# Designing a helical minibinder against a Bacillota sigma factor

The site on this RNA polymerase sigma factor from Bacillota posed a problem of mixed chemistry. Its helices displayed nonpolar side chains among acidic and basic ones, so a binder had to cover the greasy surface without stranding the neighboring charges away from water or a partner.

Target sequence: MDFEEIYRAYFKDVYRYVCGLSADAVIAEEVTQESFAKALKAVDRFDGRTDVRAWLFSIAKNTYYSHCRKKKESVMEDTVVTDVSLSERLVDKETAFFIHQYLHNMDEPYKEVFYLRVFGELPFKKIGLLFGKSDDWARVTYYRAKKQIMAYMEEMER

Starting binder, 69 residues: PSPFVRFFLSVLRALDARRRRILASADGSEEALEEFEDEEARIIRSTLFFAFALGGFSSAFQELAREEQ

Predicted starting complex, target first:
């Protein structure tokens, strides 16, 4: 099962479903994003016989109710979110630039191997051939590039 | 922290966990690992594609919210 296909095909439906539950676009964005992260973790256990939409809606419903429970516990602190969407757009654009900048400045061969694998969609054997190396070399190099990116994302989260 | 940073990191962590399960499987095959690695690259590409269109992503959600009223 191709998760990218599910993600592209159903993100709008899940978002609309959560909008119906929450009546809040900011909550719907957060819950939708979290729901797809949870779906990715569970996709290898999805047997394909259940309707994908129903499966995603179940995840989204449970995610929303978990969000409501946490919000109820913290709601006494009062929070105004009238301009949250503008702030999120500005932060998201800045974050996207920083991620792009990090990828641009990665040391070789990690940068090129990562770009060839992810954006070039090349199998490891062909990547190895381009570098005069084996497919195993390409696989290890790609794995190391992913680890560098993950560490950077963890630093940004902090 | 940015909601996208949390999302992307969650994706990377989920992929890492899946890889570890495949490697730990007694019935795991080289083909199963290769199939996962191809899917992993596609998922990372899609996630980064959303990162590079984040402004449009937020605007799309806001337009969708207005349509649901």
């Amino acid at each position: 099962m191709d998760f990218e296909e599910i993600y592209r095909a159903y993100f709008k439906d899940v978002y609309r479903y959560v909008c119906g539950l929450s009546a809040d676009a900011v909550i719907a964005e957060e819950v939708t994003q979290e729901s797809f992260a949870k779906a990715l973790k569970a996709v290898d256990r999805f047997d394909g016989r259940t309707d994908v939409r129903a499966w995603l809606f179940s995840i989204a419903k449970n995610t929303y109710y978990s969000h409501c429970r946490k919000k109820k516990e913290s709601v006494m602190e009062d929070t105004v979110v009238t301009d949250v969407s503008l702030s999120e757009r500005l932060v998201d654009k800045e974050t996207a630039f920083f991620i792009h900048q990090y990828l641009h400045n990665m040391d070789e061969p990690y940068k090129e191997v990562f770009y060839l694998r992810v954006f070039g969609e090349l199998p490891f054997k062909k990547i190895g051939l381009l570098f005069g190396k084996s497919d195993d070399w390409a696989r290890v190099t790609y794995y190391r590039a992913k680890k560098q990116i993950m560490a950077y994302m963890e630093e940004m989260e902090r | 922290p940015s909601p996208f940073v949390r999302f992307f990191l969650s994706v990377l962590r989920a992929l890492d966990a899946r890889r570890r399960r495949i490697l730990a499987s007694a019935d795991g095959s080289e083909e199963a690992l290769e199939e996962f690695e191809d899917e992993e690259a596609r998922i990372i590409r899609s996630t980064l594609f959303f990162a590079f269109a984040l402004g449009g992503f937020s605007s799309a959600f806001q337009e969708l919210a207005r349509e649901e009223q």

Nothing here was measured: the structures were predicted, and every effect on binding was a computational judgment of the modelled interface. Each mutant was made from the baseline, meaning the best design up to that point, and compared with it. All edited positions are the binder's.

## The first two helices and the target surface around V91

The first mutant changed I to T at position 22, and its predicted affinity probably stayed level with the baseline. Neither side chain at this helix 1 position made lasting contact with the target, which may explain why the added polarity mattered little. Binder R45 came away from target F119 at no evident cost. The edit was not kept.

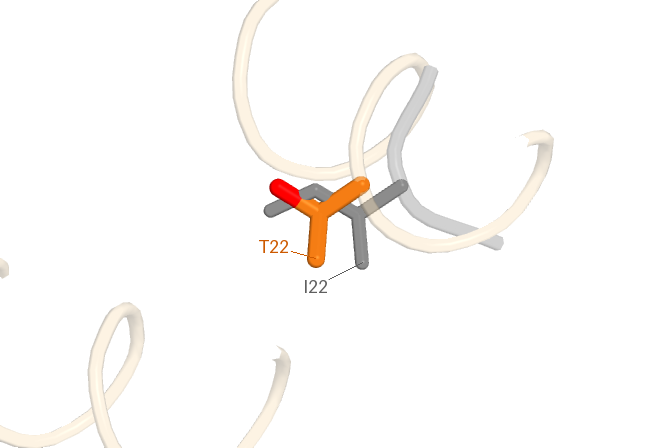
I to T at position 22, with the old side chain gray and the new one orange; target residues, blue in the close-ups, were too distant to draw here. Throughout, dashed lines are the polar contacts of just the one model drawn; the text counts only contacts that most of the models share.

In this model, G to A at position 55 appeared to leave the binder better at binding the target. In helix 2, glycine had only grazed target K93, whereas alanine set its methyl group against target A96. The binder shifted, and its F7 left target Q33 while its V11 and A14 left target L40. The small nonpolar contact and alanine's greater preference for a helix could both have helped. This mutant became the baseline.

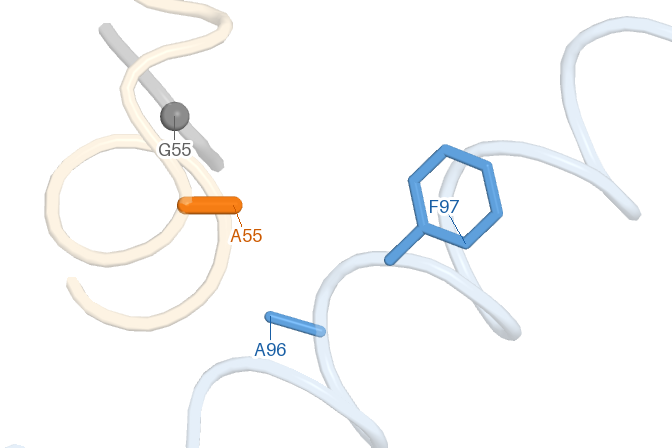
G to A at position 55 beside target A96 and F97, with the old binder laid onto the new pose.

Against the baseline, the mutant with F to L at position 7 tied on predicted affinity. The helix 1 phenylalanine had rested on target L86 and L90. In a shifted pose, leucine reached both and also target S87, suggesting that this patch did not require an aromatic ring. F7 stayed.

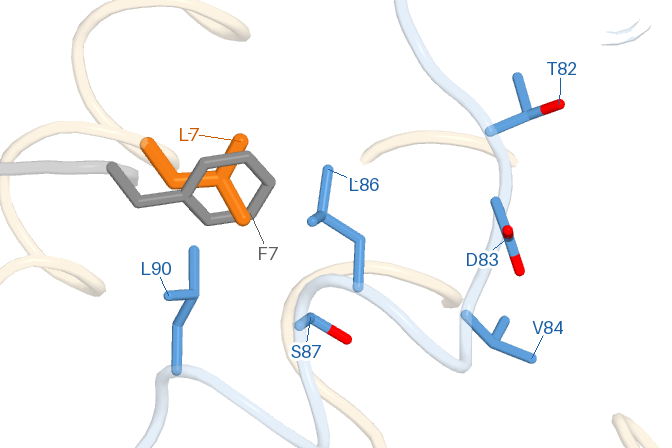
F to L at position 7, with target residues including L86, S87 and L90.

With V to Y at position 5 and Q to D at position 69, computed affinity probably remained level with the baseline. Valine in helix 1 had touched target M153, M156 and E157, and the larger tyrosine added target T95, I99 and Y152 as the pose moved. The binder's terminal residue stayed free of steady contact. A wider footprint thus brought no net benefit in this pair, and neither edit was kept.

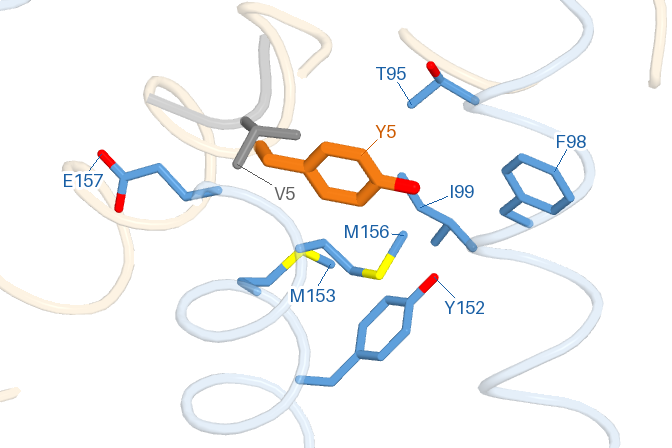
V to Y at position 5 among target residues including I99, Y152 and M153, with the old binder laid onto the new pose.

In this model, F to Y at position 52 together with L to E at position 54 appeared to improve binding. In helix 2, F52 had lain against target H100, L103 and F119. Tyrosine, with its extra hydroxyl, kept only H100 but formed a hydrogen bond to it, while E54 touched target V91 as leucine had. The pose shifted, bringing binder P3 against target L90, the backbone of binder F4 into a hydrogen bond with the L90 backbone, and binder F57 onto target A96. Neither edit could be credited alone, and both entered the baseline.

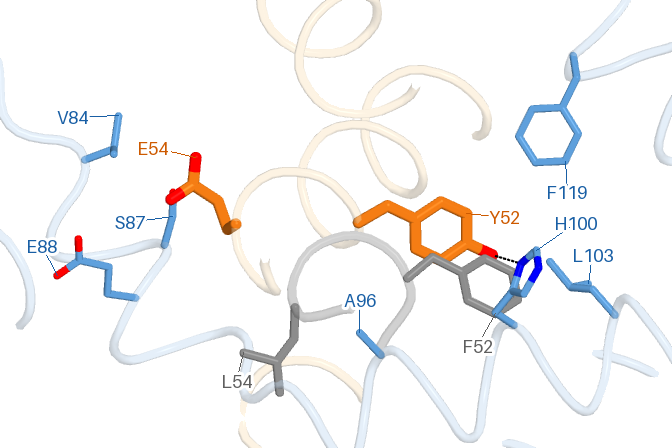
F to Y at position 52 and L to E at position 54, with target residues including E88, H100, L103 and F119.

## Nonpolar contacts and their charged borders

Against the baseline, the mutant with F to H at position 4 lost heavily on predicted affinity. Near the start of helix 1, phenylalanine had nestled among target L90, V91 and I99. Histidine gave up that cluster and the backbone hydrogen bond, and merely brushed target Q33. Binder V5 and F8 moved onto target I99 without making up the loss. The smaller, more polar ring seemed a poor match for aliphatic partners, and F4 was retained.

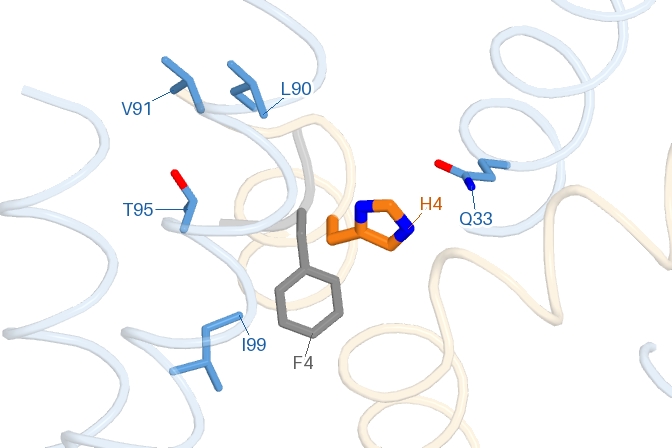
F to H at position 4, with target Q33, L90, V91, T95 and I99.

With D to I at position 16 and R to H at position 45, predicted affinity probably sank far below the baseline. In helix 1, isoleucine traded a salt bridge to target K146 for contact with target M150. In helix 2, histidine hydrogen-bonded to target E121 and the V118 backbone, but lacked arginine's salt bridge to E121. The pose also changed, separating binder P3 from target L90. Removing the charge pairs was a plausible cause, though the edits' shares were unknown. Both were dropped.

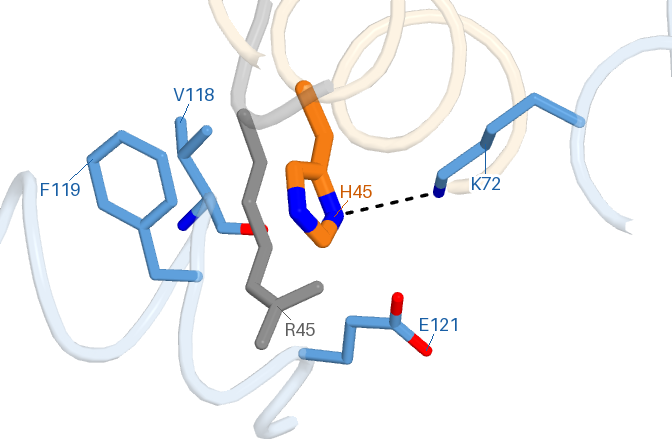
R to H at position 45 near target V118, F119 and E121, with the old binder laid onto the new pose.

In this model, L to K at position 9 plus E to W at position 54 appeared to leave the binder much worse at binding the target. Binder L9, in helix 1, had leaned on target M153, E154 and E157, and binder E54 had touched target V91. The mutant could not be placed reliably, so there were no new contacts to interpret. Either a charge beside the methionine or the bulk of tryptophan might have been responsible. The baseline stood.

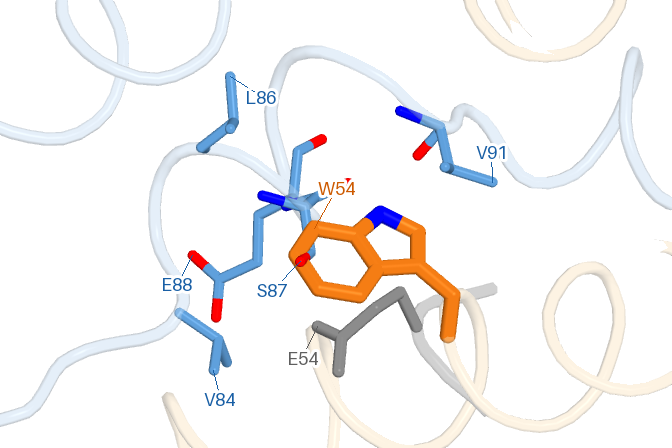
E to W at position 54 near target S87, E88 and V91, with the mutant laid onto the earlier design's pose.

Against the baseline, the mutant with I to R at position 43 and E to L at position 54 lost by a wide margin on computed affinity. Position 43 in helix 2 had no stable target partner before or after. The restored leucine no longer reached target V91, and the shifted binder's F57 left target A96. These modest changes did not explain so large a drop, and neither edit was kept.

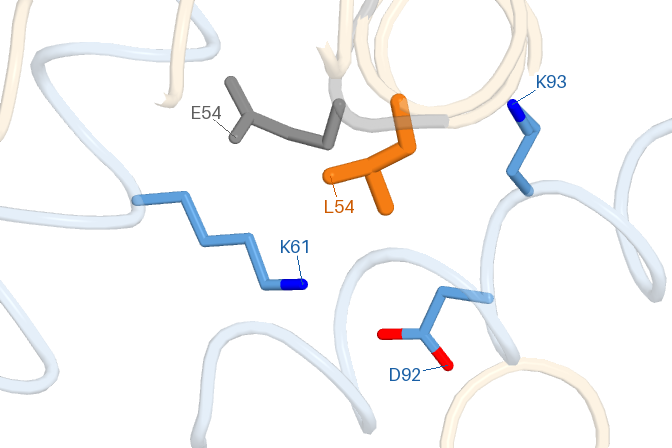
E to L at position 54 with target K61, D92 and K93, and the old binder laid onto the new pose.

## The binder's N-terminus and the flanks of the interface

With P to S at position 1 and P to R at position 3, predicted affinity probably rose above the baseline. Local contacts actually thinned: P1 had rested on target E157, which serine only skimmed, and arginine gave up P3's contact with target L90. Binder S2 and F4 also lost their hydrogen bonds to the target. In the new pose, however, binder R45 hydrogen-bonded to the backbone of target V118, binder F57 met target A23, and binder F61 met target C19. The benefit may therefore have come from reseating the whole binder. Both edits were carried forward.

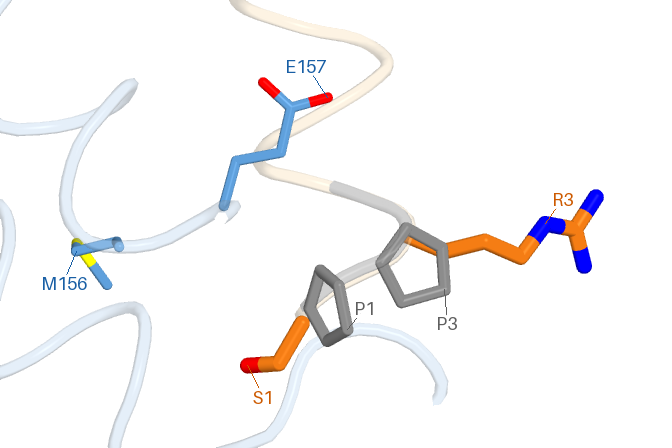
P to S at position 1 and P to R at position 3, with target M156 and E157 and the old binder laid onto the new pose.

In this model, R to V at position 19 combined with A to Q at position 55 appeared to weaken binding greatly. R19 in helix 1 had lain along target Y143, and A55 by now sat against target K93. Neither replacement held a target contact. The binder moved, gaining a salt bridge from its R3 to target E29 but losing the bond from its R45 to the target backbone. Lost reach at 19 or added bulk at 55 could have contributed. Both edits were discarded.

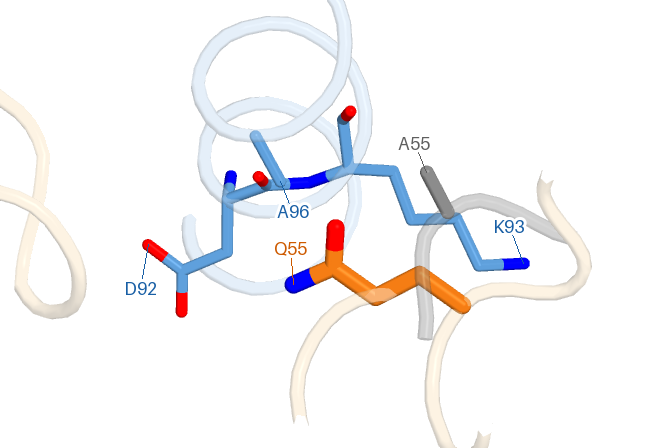
A to Q at position 55 near target D92, K93 and A96, with the old binder laid onto the new pose.

## The aromatic residues facing target C19

Against the baseline, the mutant with F to Q at position 49 lost on predicted affinity. The helix 2 ring had spanned target C19 and F119, while glutamine found no steady partner. As the pose shifted, binder F61 reached target F119, but binder F57 left target A23. A flexible amide apparently could not replace a broad nonpolar face, so F49 stayed.

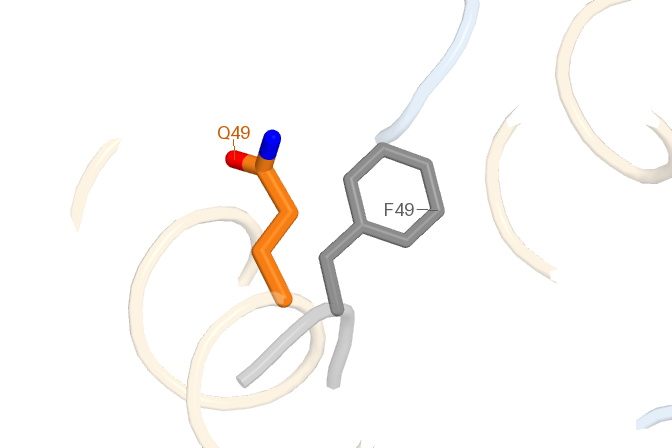
F to Q at position 49, with the old binder laid onto the new pose and no target residue near enough to draw.

With F to L at position 61, modelled affinity probably fell below the baseline. From helix 3, phenylalanine had covered target C19, A23 and D24. Leucine held none of them, and in the altered pose binder L64 also slipped off target C19. Because leucine is nonpolar too, the ring's size or shape seemed to matter. The edit was dropped.

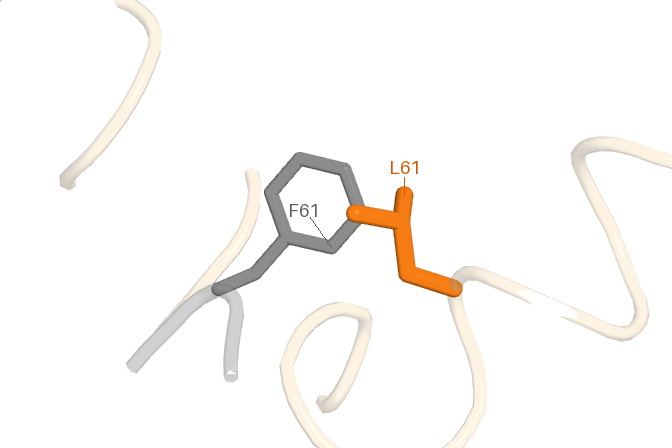
F to L at position 61, with the old binder laid onto the new pose and no target residue within drawing range.

## The target surfaces around A96 and R139

In this model, S to P at position 1 with A to G at position 55 appeared to leave the binder far worse at binding the target. Both edits restored starting residues. Proline, like serine, only brushed target E157, and glycine reduced alanine's contact with target K93 to a graze. Binder R3 found new partners, including target E88, but binder F57 and F61 left target A23 and C19, respectively. The result fitted the earlier benefit of alanine without isolating it, and the baseline stood.

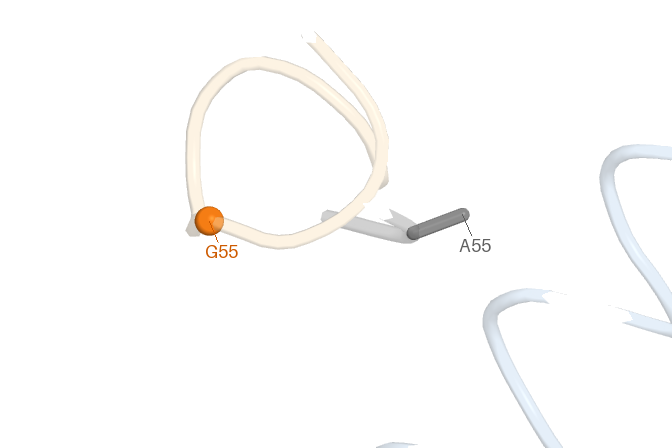
A to G at position 55, with the old binder laid onto the new pose and no target residue close enough to show.

Against the baseline, the mutant with A to I at position 55 lost badly on predicted affinity. Isoleucine engaged target A96, F97 and H100 in place of K93, but the binder shifted. Its R45 lost the bond to the target backbone, its F49 left target F119, and its F57 left target A23. The branched side chain may have levered the helix out of position, which would make alanine a useful middle size between glycine and the larger residues tried. A55 remained.

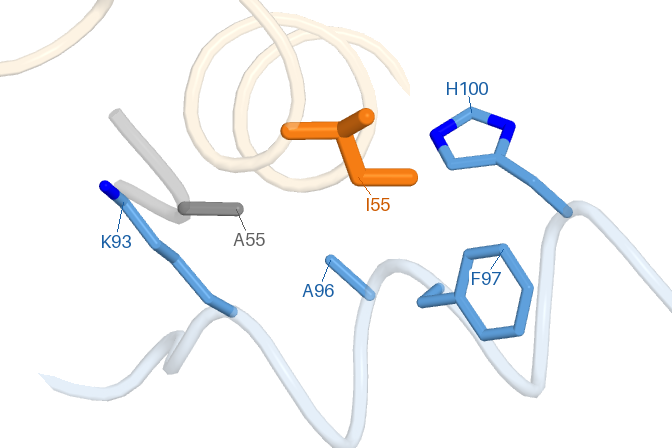
A to I at position 55 with target K93, A96, F97 and H100, and the old binder laid onto the new pose.

With E to M at position 37, predicted affinity probably dropped far below the baseline. In helix 2, methionine preserved the backbone hydrogen bond to target R117 and the contact with target F124, and added target Y142. It could not preserve glutamate's salt bridge to target R139. Binder E34 paired with that arginine instead, apparently without compensating. Since the pose held, the result suggested that the exact placement of the negative charge mattered. E37 was kept.

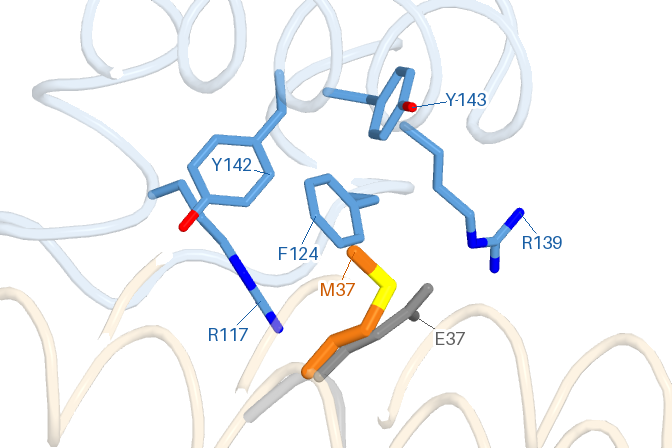
E to M at position 37, with target R117, F124, R139, Y142 and Y143.

In this model, F to Y at position 4 alongside F to L at position 61 appeared to make binding much weaker. Tyrosine kept target V91 and I99 and added L90, while leucine again let go of the patch around target C19. The pose shifted, and binder F49 left target F119. The drop exceeded that for the position 61 edit alone, hinting that a hydroxyl at position 4 was unwelcome among nonpolar neighbors. Neither edit was adopted.

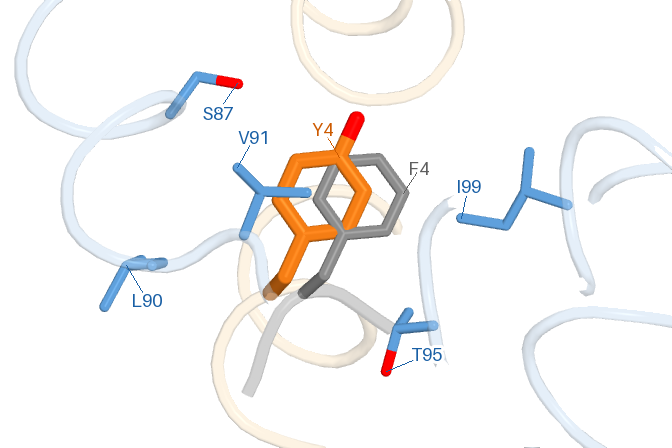
F to Y at position 4 among target residues including L90, V91 and I99, with the old binder laid onto the new pose.

Against the baseline, the mutant with R to Q at position 19 lost on computed affinity. Arginine had sat near the like charge of target R139, but had also lain against target Y143. Glutamine removed both features and only glanced off target K146. Far away, binder E67 and E68 lost their salt bridges to target K12 and R16. The long side chain's contact with the tyrosine may have outweighed any repulsion, and R19 stayed.

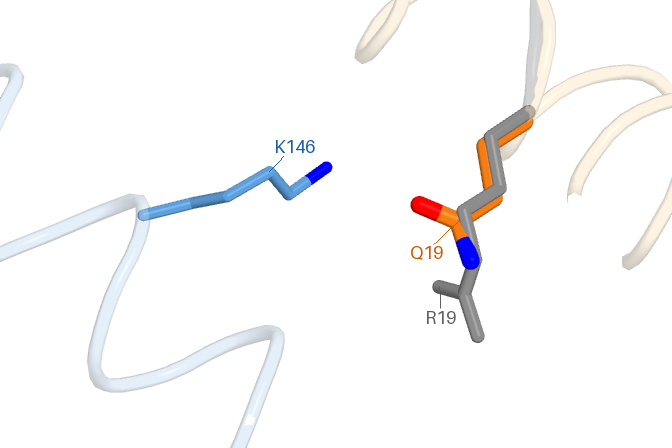
R to Q at position 19 near target K146, with the old binder laid onto the new pose.

With A to I at position 51, predicted affinity probably climbed above the baseline. In helix 2, alanine had scarcely reached target V91 and A96, whereas isoleucine settled against A96 without moving the binder. Binder R3 gained a salt bridge to target D92, and binder F4 switched from target I99 to D92 and A96. The salt bridge from binder D16 to target K146 was lost. Isoleucine seemed to fill available space here, unlike one turn along at position 55, and the edit was kept.

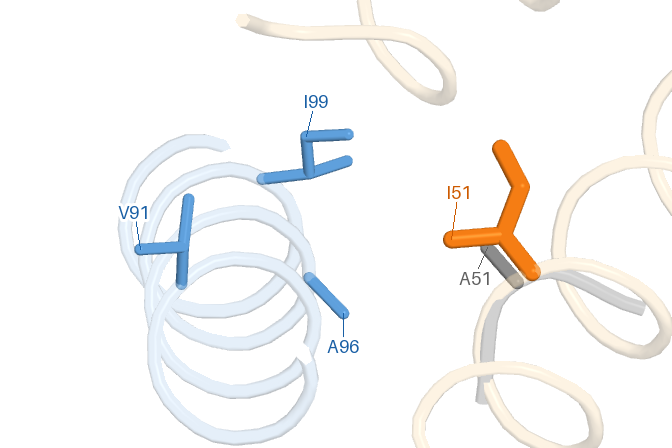
A to I at position 51, with target V91, A96 and I99.

## The whole interface

That last mutant was the best design overall. It carried P to S at position 1, P to R at position 3, A to I at position 51, F to Y at position 52, L to E at position 54 and G to A at position 55. Its interface was modelled with confidence, and its predicted binding was far better than the starting binder's.

Final binder: SSRFVRFFLSVLRALDARRRRILASADGSEEALEEFEDEEARIIRSTLFFIYAEAGFSSAFQELAREEQ

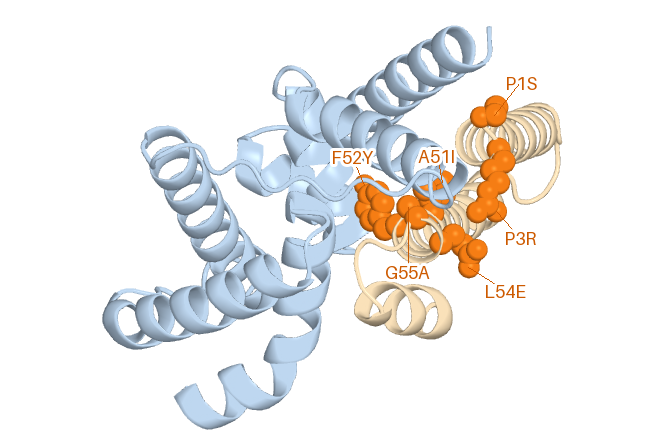
The final complex, with the target pale blue, the binder pale orange and the side chains that differ from the start shown as orange spheres.

The predictions favored a nonpolar center with phenylalanine at binder positions 4, 49 and 61, the latter two facing target C19. Binder F8, L12, I44 and L48 also covered nonpolar target residues, though they were never edited. Near target A96, size preferences were specific: isoleucine at 51 and alanine at 55. Binder Y52, beside target H100, was supported only jointly with E54, as was binder S1 with R3.

Around that center, the predictions favored glutamate at 37 for target R139 and arginine at 19 for target Y143. Arginine at 45 for target E121 and leucine at 9 for target M153 also looked worth keeping, on the weaker evidence of paired edits. The models argued against polar or smaller replacements for the three key phenylalanines, glycine or bulk at 55, and removal of the charge at 37. Extra contacts at an edited residue were not enough to improve predicted binding, particularly when the rest of the binder lost its seating.